# Minibinder design against YszB

The target is the UPF0735 ACT domain-containing protein YszB.

Target sequence: MKEETFYLVREDVLPDAMRKTLEVKKLLDRKKADSVADAVQKVDLSRSAFYKYRDAVFPFYTMVKEQIITLFFHLEDRSGALSQLLQAVADSGSNVLSIHQTIPLQGRANVTLSISTSAMEEDIHTLMNKLRKFDFVEKVEILGSGA

Starting binder, 83 residues: SEEQRRVEYLLKNALELLREGDKAEKPRAKRFFYVTAIRLLFQAGGGRYDDIPLEEFDNKELGEALRKIYKELMEEYERAVAQ

Modelled complex:
Amino acid sequence: MKEETFYLVREDVLPDAMRKTLEVKKLLDRKKADSVADAVQKVDLSRSAFYKYRDAVFPFYTMVKEQIITLFFHLEDRSGALSQLLQAVADSGSNVLSIHQTIPLQGRANVTLSISTSAMEEDIHTLMNKLRKFDFVEKVEILGSGA
Amino acid sequence: SEEQRRVEYLLKNALELLREGDKAEKPRAKRFFYVTAIRLLFQAGGGRYDDIPLEEFDNKELGEALRKIYKELMEEYERAVAQ
């Protein structure tokens, strides 16, 4: 077995068993179920499926249910890249709630940006298209939504 | 060290965003850059500044907080490097 690799995936494309596994975890974390047996029954998931996926799928973003969007960027670490990217986000009318930036490896860095879109004047897809056009942006994705 | 490189990188980027905030003419853009710079400094500070209620600050207060926190973290970083 090689080193474990994790990926970020939108909930709406997850297979039902994986999605239900995340629901079971939520029920247990919020004490809305008394046991694993109780929780899996509530979502119609087998216990074996739950244990199969329990340590393989995790919620990445589960913030307050507002208009909060988390963006992931894989970008070249070059002077002015972050400020140009952030200028485009600011121009969309969104507000920054949090930012996390990794140490660059081989001239590339990952940035996770959580924004509030409640005051946003342009469509999120328009913003995403603008961000994808920067030559220093190798990848941009929406990881999650509080809506 | 790896920790020193992380802090240095975050300080560099926060200073860049501070400068962009200073140049910004529109109050909303100025706020965006200042808040984002402070959020990078929060990451560099390892949670020590997490209780600061940035939502209650205007742009003058944000600029002052940004400079104060940057100075504190830069001085700490310089002491760590100089030993």
């Amino acid at each position: 077995m090689k080193e474990e690799t994790f990926y970020l995936v939108r909930e709406d494309v997850l297979p039902d068993a994986m999605r239900k596994t995340l629901e079971v975890k939520k029920l247990l974390d919020r004490k809305k179920a008394d046991s694993v047996a109780d929780a899996v029954q509530k979502v119609d998931l087998s216990r074996s499926a739950f244990y199969k996926y329990r340590d393989a799928v995790f919620p990445f973003y589960t913030m307050v249910k507002e208009q909060i969007i988390t963006l992931f960027f894989h970008l070249e670490d070059r002077s002015g890249a972050l400020s140009q990217l952030l200028q485009a986000v600011a121009d969309s009318g969104s507000n920054v709630l949090s930012i996390h930036q990794t140490i660059p490896l081989q001239g590339r860095a990952n940035v996770t940006l959580s924004i509030s879109t409640s005051a946003m004047e342009e469509d999120i897809h328009t913003l995403m298209n603008k961000l994808r056009k920067f030559d220093f942006v190798e990848k941009v994705e929406i990881l999650g939504s509080g809506a | 060290s790896e920790e020193q490189r992380r802090v240095e990188y975050l300080l560099k980027n926060a200073l860049e965003l501070l400068r962009e905030g200073d140049k910004a003419e529109k109050p909303r853009a100025k706020r965006f850059f200042y808040v984002t710079a402070i959020r990078l400094l929060f990451q560099a500070g390892g949670g020590r500044y997490d209780d600061i209620p940035l939502e209650e600050f205007d742009n003058k207060e944000l600029g002052e907080a940004l400079r104060k926190i940057y100075k504190e973290l830069m001085e700490e970083y310089e002491r760590a490097v100089a030993q």

All structures and outcomes here are computed predictions, with no measured affinities behind them.

Trial 1. The starting design is the parent, and the mutations are Y9H and R28G. Y9, in binder helix 1, hydrogen-bonds to target D77 and Q101 and packs against P104. R28, in helix 2, bonds to target N95 and the backbone of G93 and S94. The variant ranks worse. No reliable binding pose emerges, possibly because a shorter ring and a missing side chain weaken both ends of the interface.

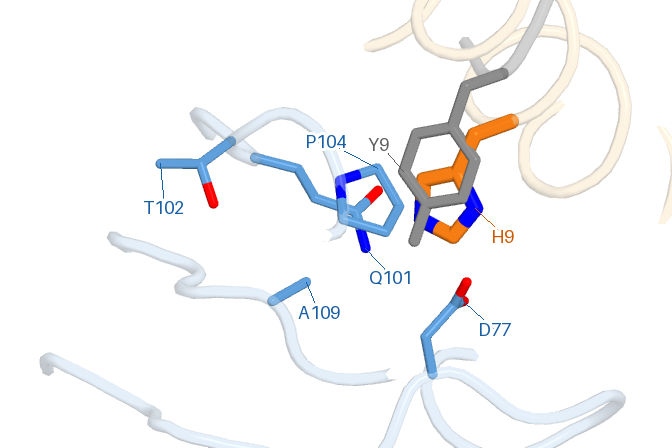
Y9H near target D77, Q101 and P104, with the old side chain gray, the new one orange and target residues blue. The close-ups each come from a single predicted structure, whose polar contacts are dashed; the discussion ignores those that don't recur across predictions.

Trial 2. Y9K is combined with F32M, T36V and Q43F in helix 2. F32 lies against target L86, V89, A90 and V96, T36 touches L86 and I99, and Q43 rests on H100 while bonding to the Q101 backbone. The predicted effect is negative. The complex is too uncertain to interpret, though phenylalanine cannot supply glutamine's side-chain hydrogen bonds.

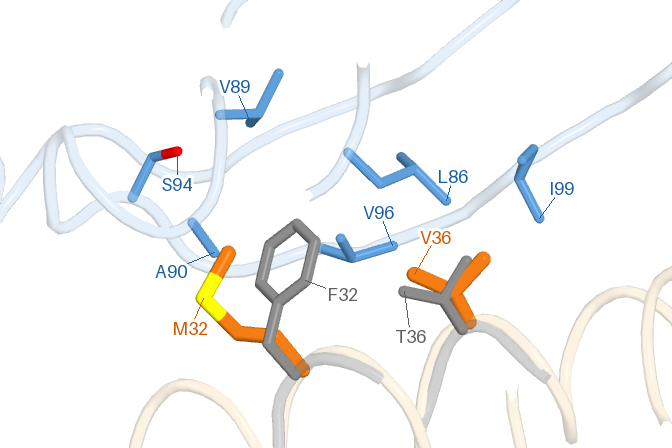
F32M and T36V overlaid on the parent's pose, near target L86, V89, V96 and I99.

Trial 3. Y9N, E16A, L17V and E20A all fall in helix 1. Besides the tyrosine's contacts, E16 bonds to target S83 and the G80 backbone, L17 packs against S83 and L86, and E20 touches S83. This design ranks worse and has no dependable placement. Shortening all four side chains may leave the helix too little to grip with.

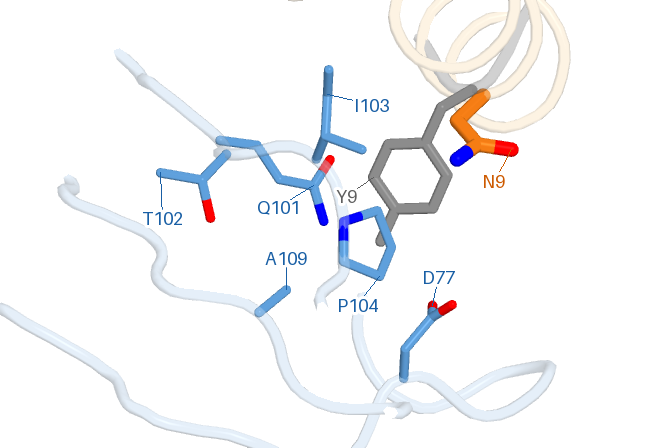
Y9N overlaid on the parent's pose, near target D77, Q101 and P104.

Trial 4. The mutations are Y9F, E16K, R28D and F32Y. The first three replace hydrogen-bond partners of target D77, S83 and N95, respectively, and the fourth alters the ring beside V89. The result ranks below the parent, with its binding mode unresolved. The lost hydroxyl at 9 and the two charge reversals are all plausible causes.

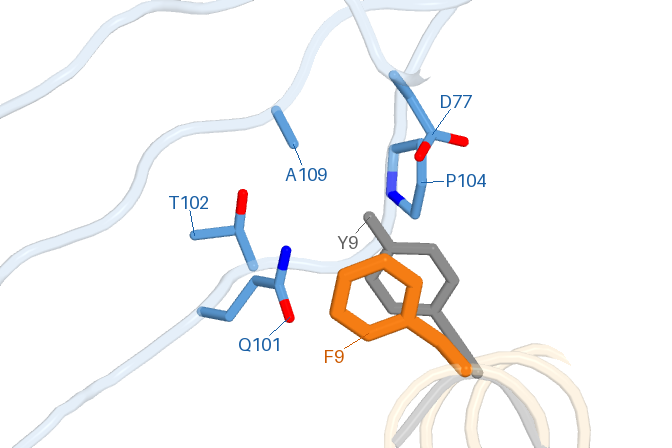
Y9F overlaid on the parent's pose, near target D77, Q101 and P104.

Trial 5. Y9N comes with E20Y, F32Y and F33E. E20 and F33 both touch target S83, F33 also meets Q87, and F32 covers the nonpolar patch beside them. The predicted effect is negative, and the binder cannot be placed with confidence. Exchanging the ring at 33 for a charge may cost packing against the target helix.

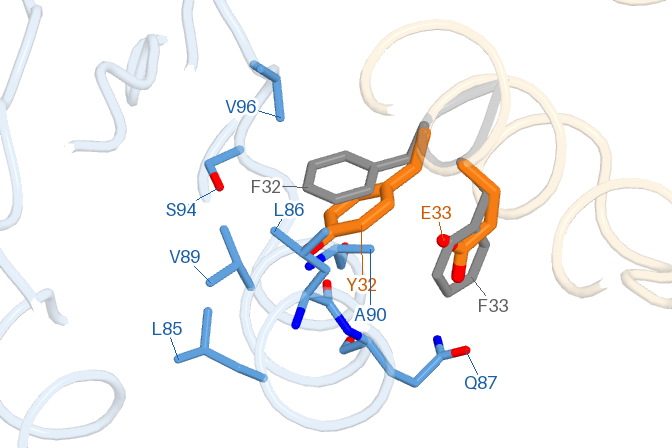
F32Y and F33E overlaid on the parent's pose, near target L86, Q87 and A90.

Trial 6. This variant carries Y9M, L10F, R28Y and L40I. Y9 and R28 hold their polar contacts in the parent, while L10 only grazes target Q101 and L40 rests on I99. It ranks worse. Without a trustworthy pose, the cause is unclear, although methionine and tyrosine are unlikely to reproduce the hydrogen bonds at 9 and 28.

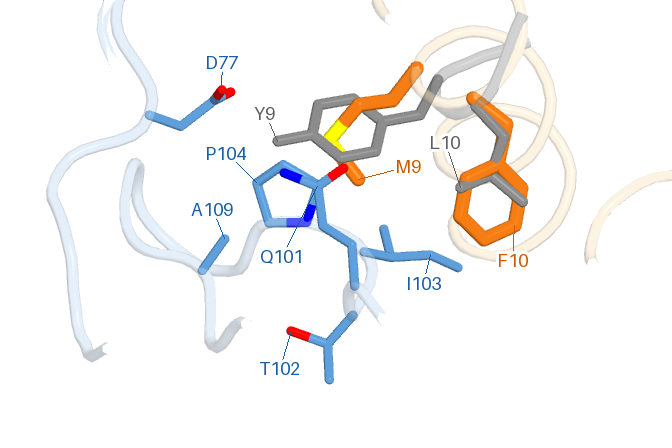
Y9M and L10F overlaid on the parent's pose, near target D77, Q101 and I103.

Trial 7. E16Y and L17I alter neighboring residues that face target G80, S83 and L86. The pair has a negative predicted effect and leaves the docking uncertain. Tyrosine may fit poorly where glutamate meets the start of the target helix, and beta-branched isoleucine may not reach as leucine does.

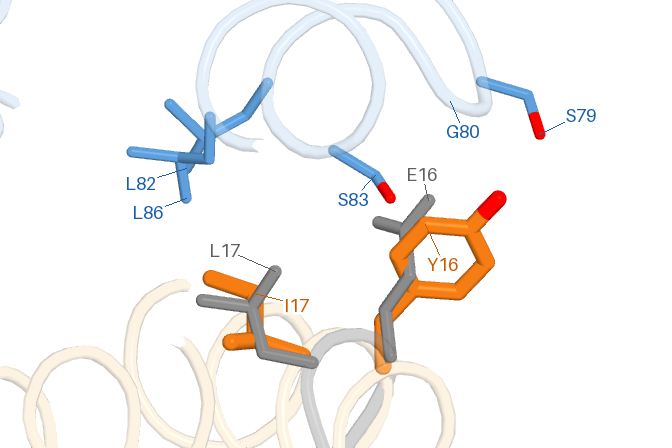
E16Y and L17I near target G80, S83 and L86.

Trial 8. Y9L and Q43H replace two residues that hydrogen-bond to target Q101, the latter through its backbone. The variant ranks worse, so the starting design remains the parent. No convincing pose is found. Leucine has no polar group to offer, and histidine may not match glutamine's geometry.

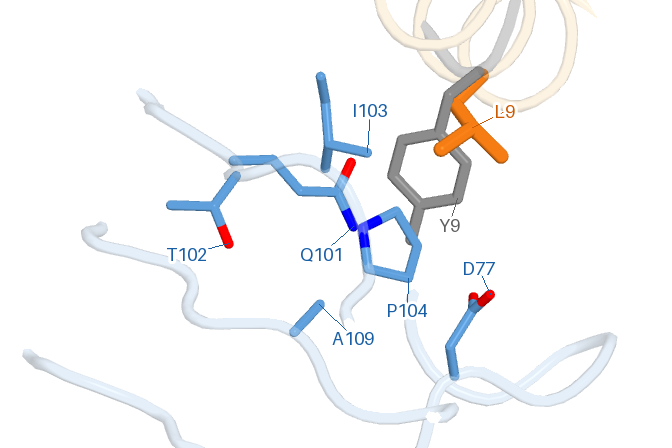
Y9L overlaid on the parent's pose, near target D77, Q101 and P104.

Trial 9. The mutations are R6E and F32D. R6 packs against target I103, and F32 against L86, V89, A90 and V96. This design ranks far better and becomes the parent. E6 still touches I103, while D32 lies against A90, N95 and V96 and hydrogen-bonds to the V96 backbone. Binder L17, F33 and R39 gain packing on target L82, L86 and S98, respectively, although Y9 loses its bond to Q101, R28 its bond to S94, and N13 its contact with L82. A short polar residue probably suits the exposed edge of the target strand and lets the helix settle, but the charge reversal at 6 may also contribute.

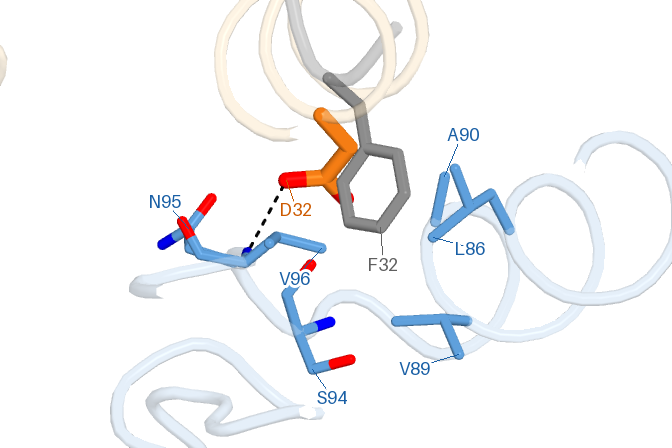
F32D near target A90, N95 and V96.

Trial 10. D32F restores the original ring in place of the aspartate bonded to target V96, and L40F enlarges a residue touching I99. The predicted effect is strongly negative. F32 again covers target L86 and V89, and F40 reaches L82, I99 and Q101, but the V96 hydrogen bond disappears. Binder L17 and F33 also lose contact with target L82 and S83, respectively. The added bulk may shift the helices out of their preferred fit.

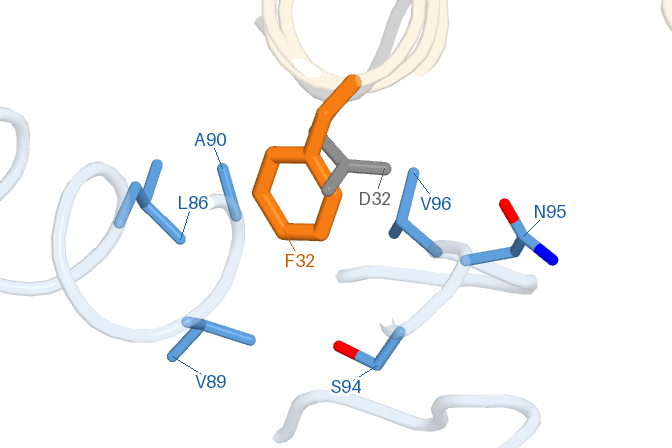
D32F near target L86, V89 and V96.

Trial 11. N13S shortens a helix 1 residue bonded to target Q101, and D32W replaces the partner of the V96 backbone. The variant ranks far worse. S13 keeps the Q101 bond, while W32 spreads over target L86, V89, A90 and V96 and bonds to the S94 backbone instead. Binder L17 loses target L82, and F33 loses L86. With the bond at 13 preserved, the large ring is the likelier cause.

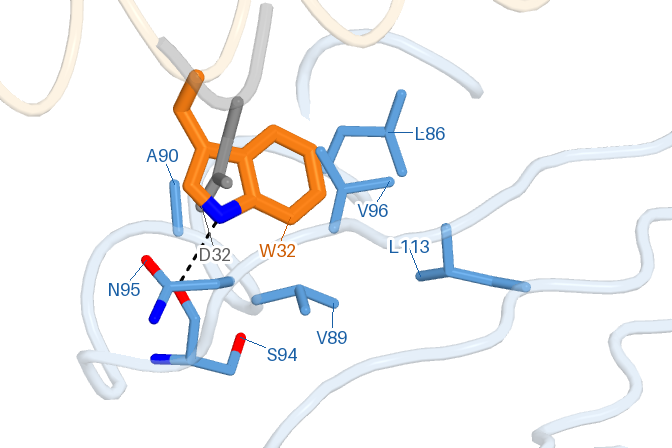
D32W near target L86, V89, S94 and V96.

Trial 12. D32N, I38L, R39H and L66V are made together. D32 and R39 bond to the target backbone at V96 and L97, respectively, and R39 also touches S98. I38 and L66, the latter in helix 3, have no consistent target contact. The predicted effect is positive, and all four carry into the new parent. N32 bonds to the backbone of both S94 and V96, H39 keeps the arginine's contacts, and Y9 regains its bond to Q101. L38 and V66 stay out of the interface. An amide can both donate and accept hydrogen bonds, which may suit the strand edge, though the gain cannot be assigned to one mutation.

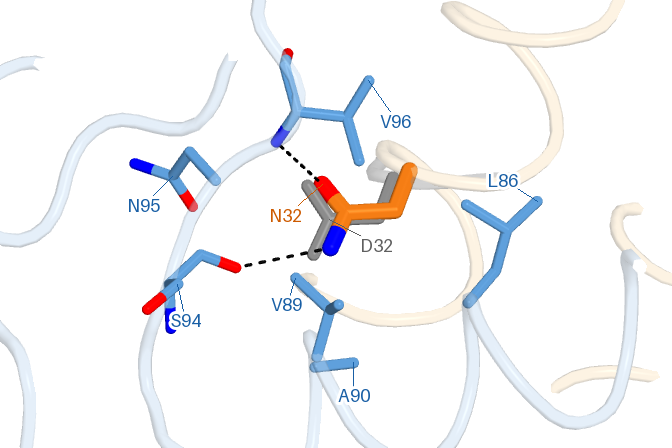
D32N near target S94, N95 and V96.

Trial 13. K26D changes a binder loop residue with no steady target contact, and T36G removes a side chain packed against target L86 and I99. The design ranks better and takes over as parent. D26 merely brushes target A90, G36 only skims L86 and I99, and binder F33 recovers its contact with Q87. These contacts do not clearly explain the gain. Glycine may let helix 2 sit closer, or aspartate may stabilize the loop leading into it.

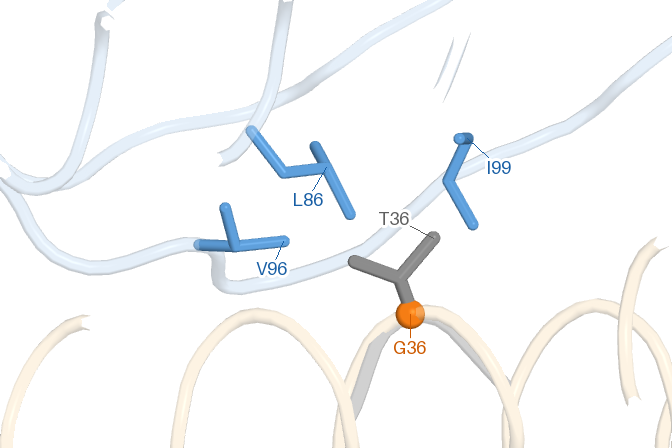
T36G near target L86, V96 and I99.

Trial 14. The mutations are D22E, R28N, N32F and H39G. D22 is off the interface, whereas R28 bonds to target G93 and N95, N32 to S94 and V96, and H39 to L97. The predicted effect is large and negative. E22 stays clear of the target, N28 bonds to the backbone of A90 and S94, F32 packs broadly and reaches I115, and G39 scarcely meets I99. Binder Y9 also loses target Q101, and E20 loses S83. The extra nonpolar contact apparently cannot replace the hydrogen bonds along the strand.

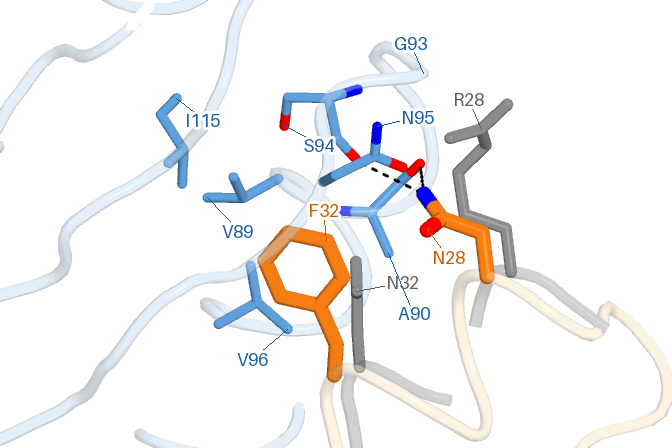
N32F and R28N near target A90, S94, N95 and V96.

Trial 15. A29W enlarges a helix 2 residue that lightly touches target Q87 and A90, and N32L replaces the amide bonded to S94 and V96. The variant ranks far below the parent and has no credible pose. Tryptophan may crowd the target helix, while leucine, though close to asparagine in size, cannot form its hydrogen bonds.

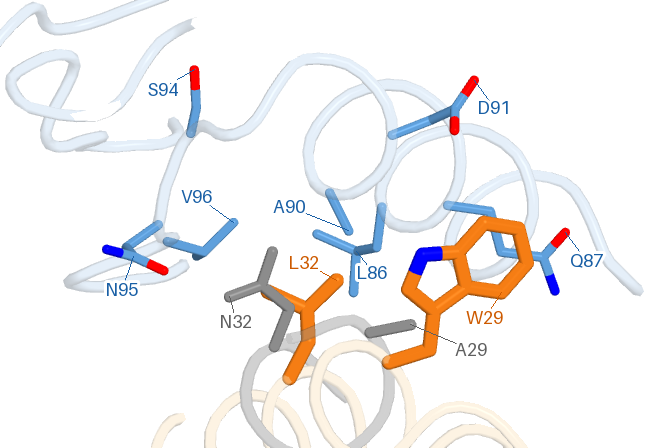
N32L and A29W near target Q87, A90, S94 and V96.

Trial 16. This trial combines E2L, L17R, E20K and G36E. E2 grazes target I103, L17 packs against L82, S83 and L86, E20 touches S83, and G36 sits near L86 and I99. The outcome ranks far worse, with no well-defined complex. Long, charged side chains at 17 and 36 would face nonpolar target surface, which is a likely penalty.

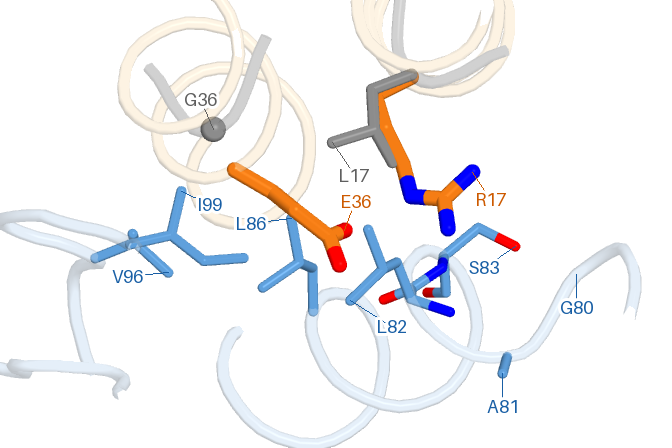
L17R and G36E overlaid on the parent's pose, near target L82, L86 and I99.

Trial 17. The mutations are Y9W, N13G, R28V and F33Y. Y9 bonds to target D77 and Q101, N13 to Q101, and R28 to G93 and N95, while F33 lies against S83, L86 and Q87. The predicted effect is strongly negative. W9 packs along target Q101 to P104 without hydrogen bonds, G13 makes no lasting contact, and V28 touches only A90. Y33 adds bonds to Q87 and the S83 backbone, but these seem not to offset the losses.

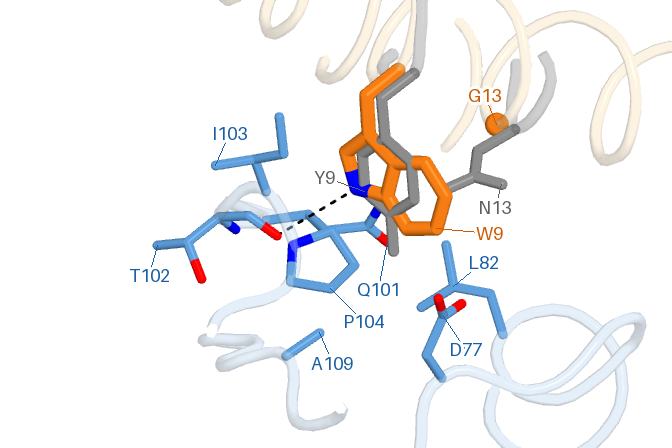
Y9W and N13G near target D77, L82, Q101 and P104.

Trial 18. Y9R and R28L replace the tyrosine bonded to target D77 and Q101 and the arginine bonded to G93 and N95. The variant ranks worse. R9 forms a salt bridge with D77 and still touches I103, but gives up Q101 and P104. L28 packs against target A90 and G93 to N95 without hydrogen bonding. The new ion pair probably does not make up for the polar contacts lost at both sites.

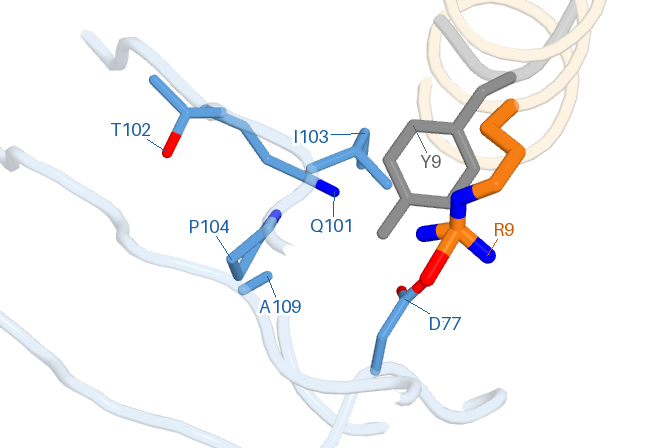
Y9R near target D77, Q101 and I103.

The best design is the one from trial 13, which carries R6E, K26D, F32N, T36G, I38L, R39H and L66V. It ranks far better than the start, and its interface is predicted with confidence.

Final binder: SEEQREVEYLLKNALELLREGDKAEDPRAKRNFYVGALHLLFQAGGGRYDDIPLEEFDNKELGEAVRKIYKELMEEYERAVAQ

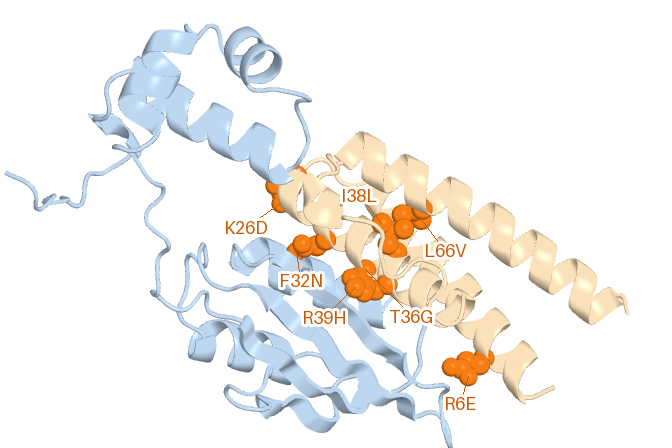
The final complex, with the target pale blue, the binder pale orange and side chains that differ from the start as orange spheres.

The predictions favor a binder whose helix 2 runs along the target strand and hydrogen-bonds to its backbone. The clearest preference is for a short polar residue at binder position 32, asparagine or aspartate, that reaches target V96. Histidine or arginine at 39 bonds to target L97, and glutamine at 43 to Q101. At either end of the interface, the favored binder residues are Y9, which combines ring packing with bonds to target D77 and Q101, and R28, which reaches G93 and N95. In helix 1, N13 and E16 add bonds to target Q101 and G80.

Between these polar contacts, the models favor L17 and F33 against the target helix from L82 to Q87, L40 against target I99, and glycine at 36. They disfavor large or nonpolar residues at 32, even when these cover more of the target, along with added bulk at 29 or 40, charges at 17, 33 or 36, and replacements for Y9 or R28. Every trial changes several residues at once, so each of these preferences is an inference from combinations.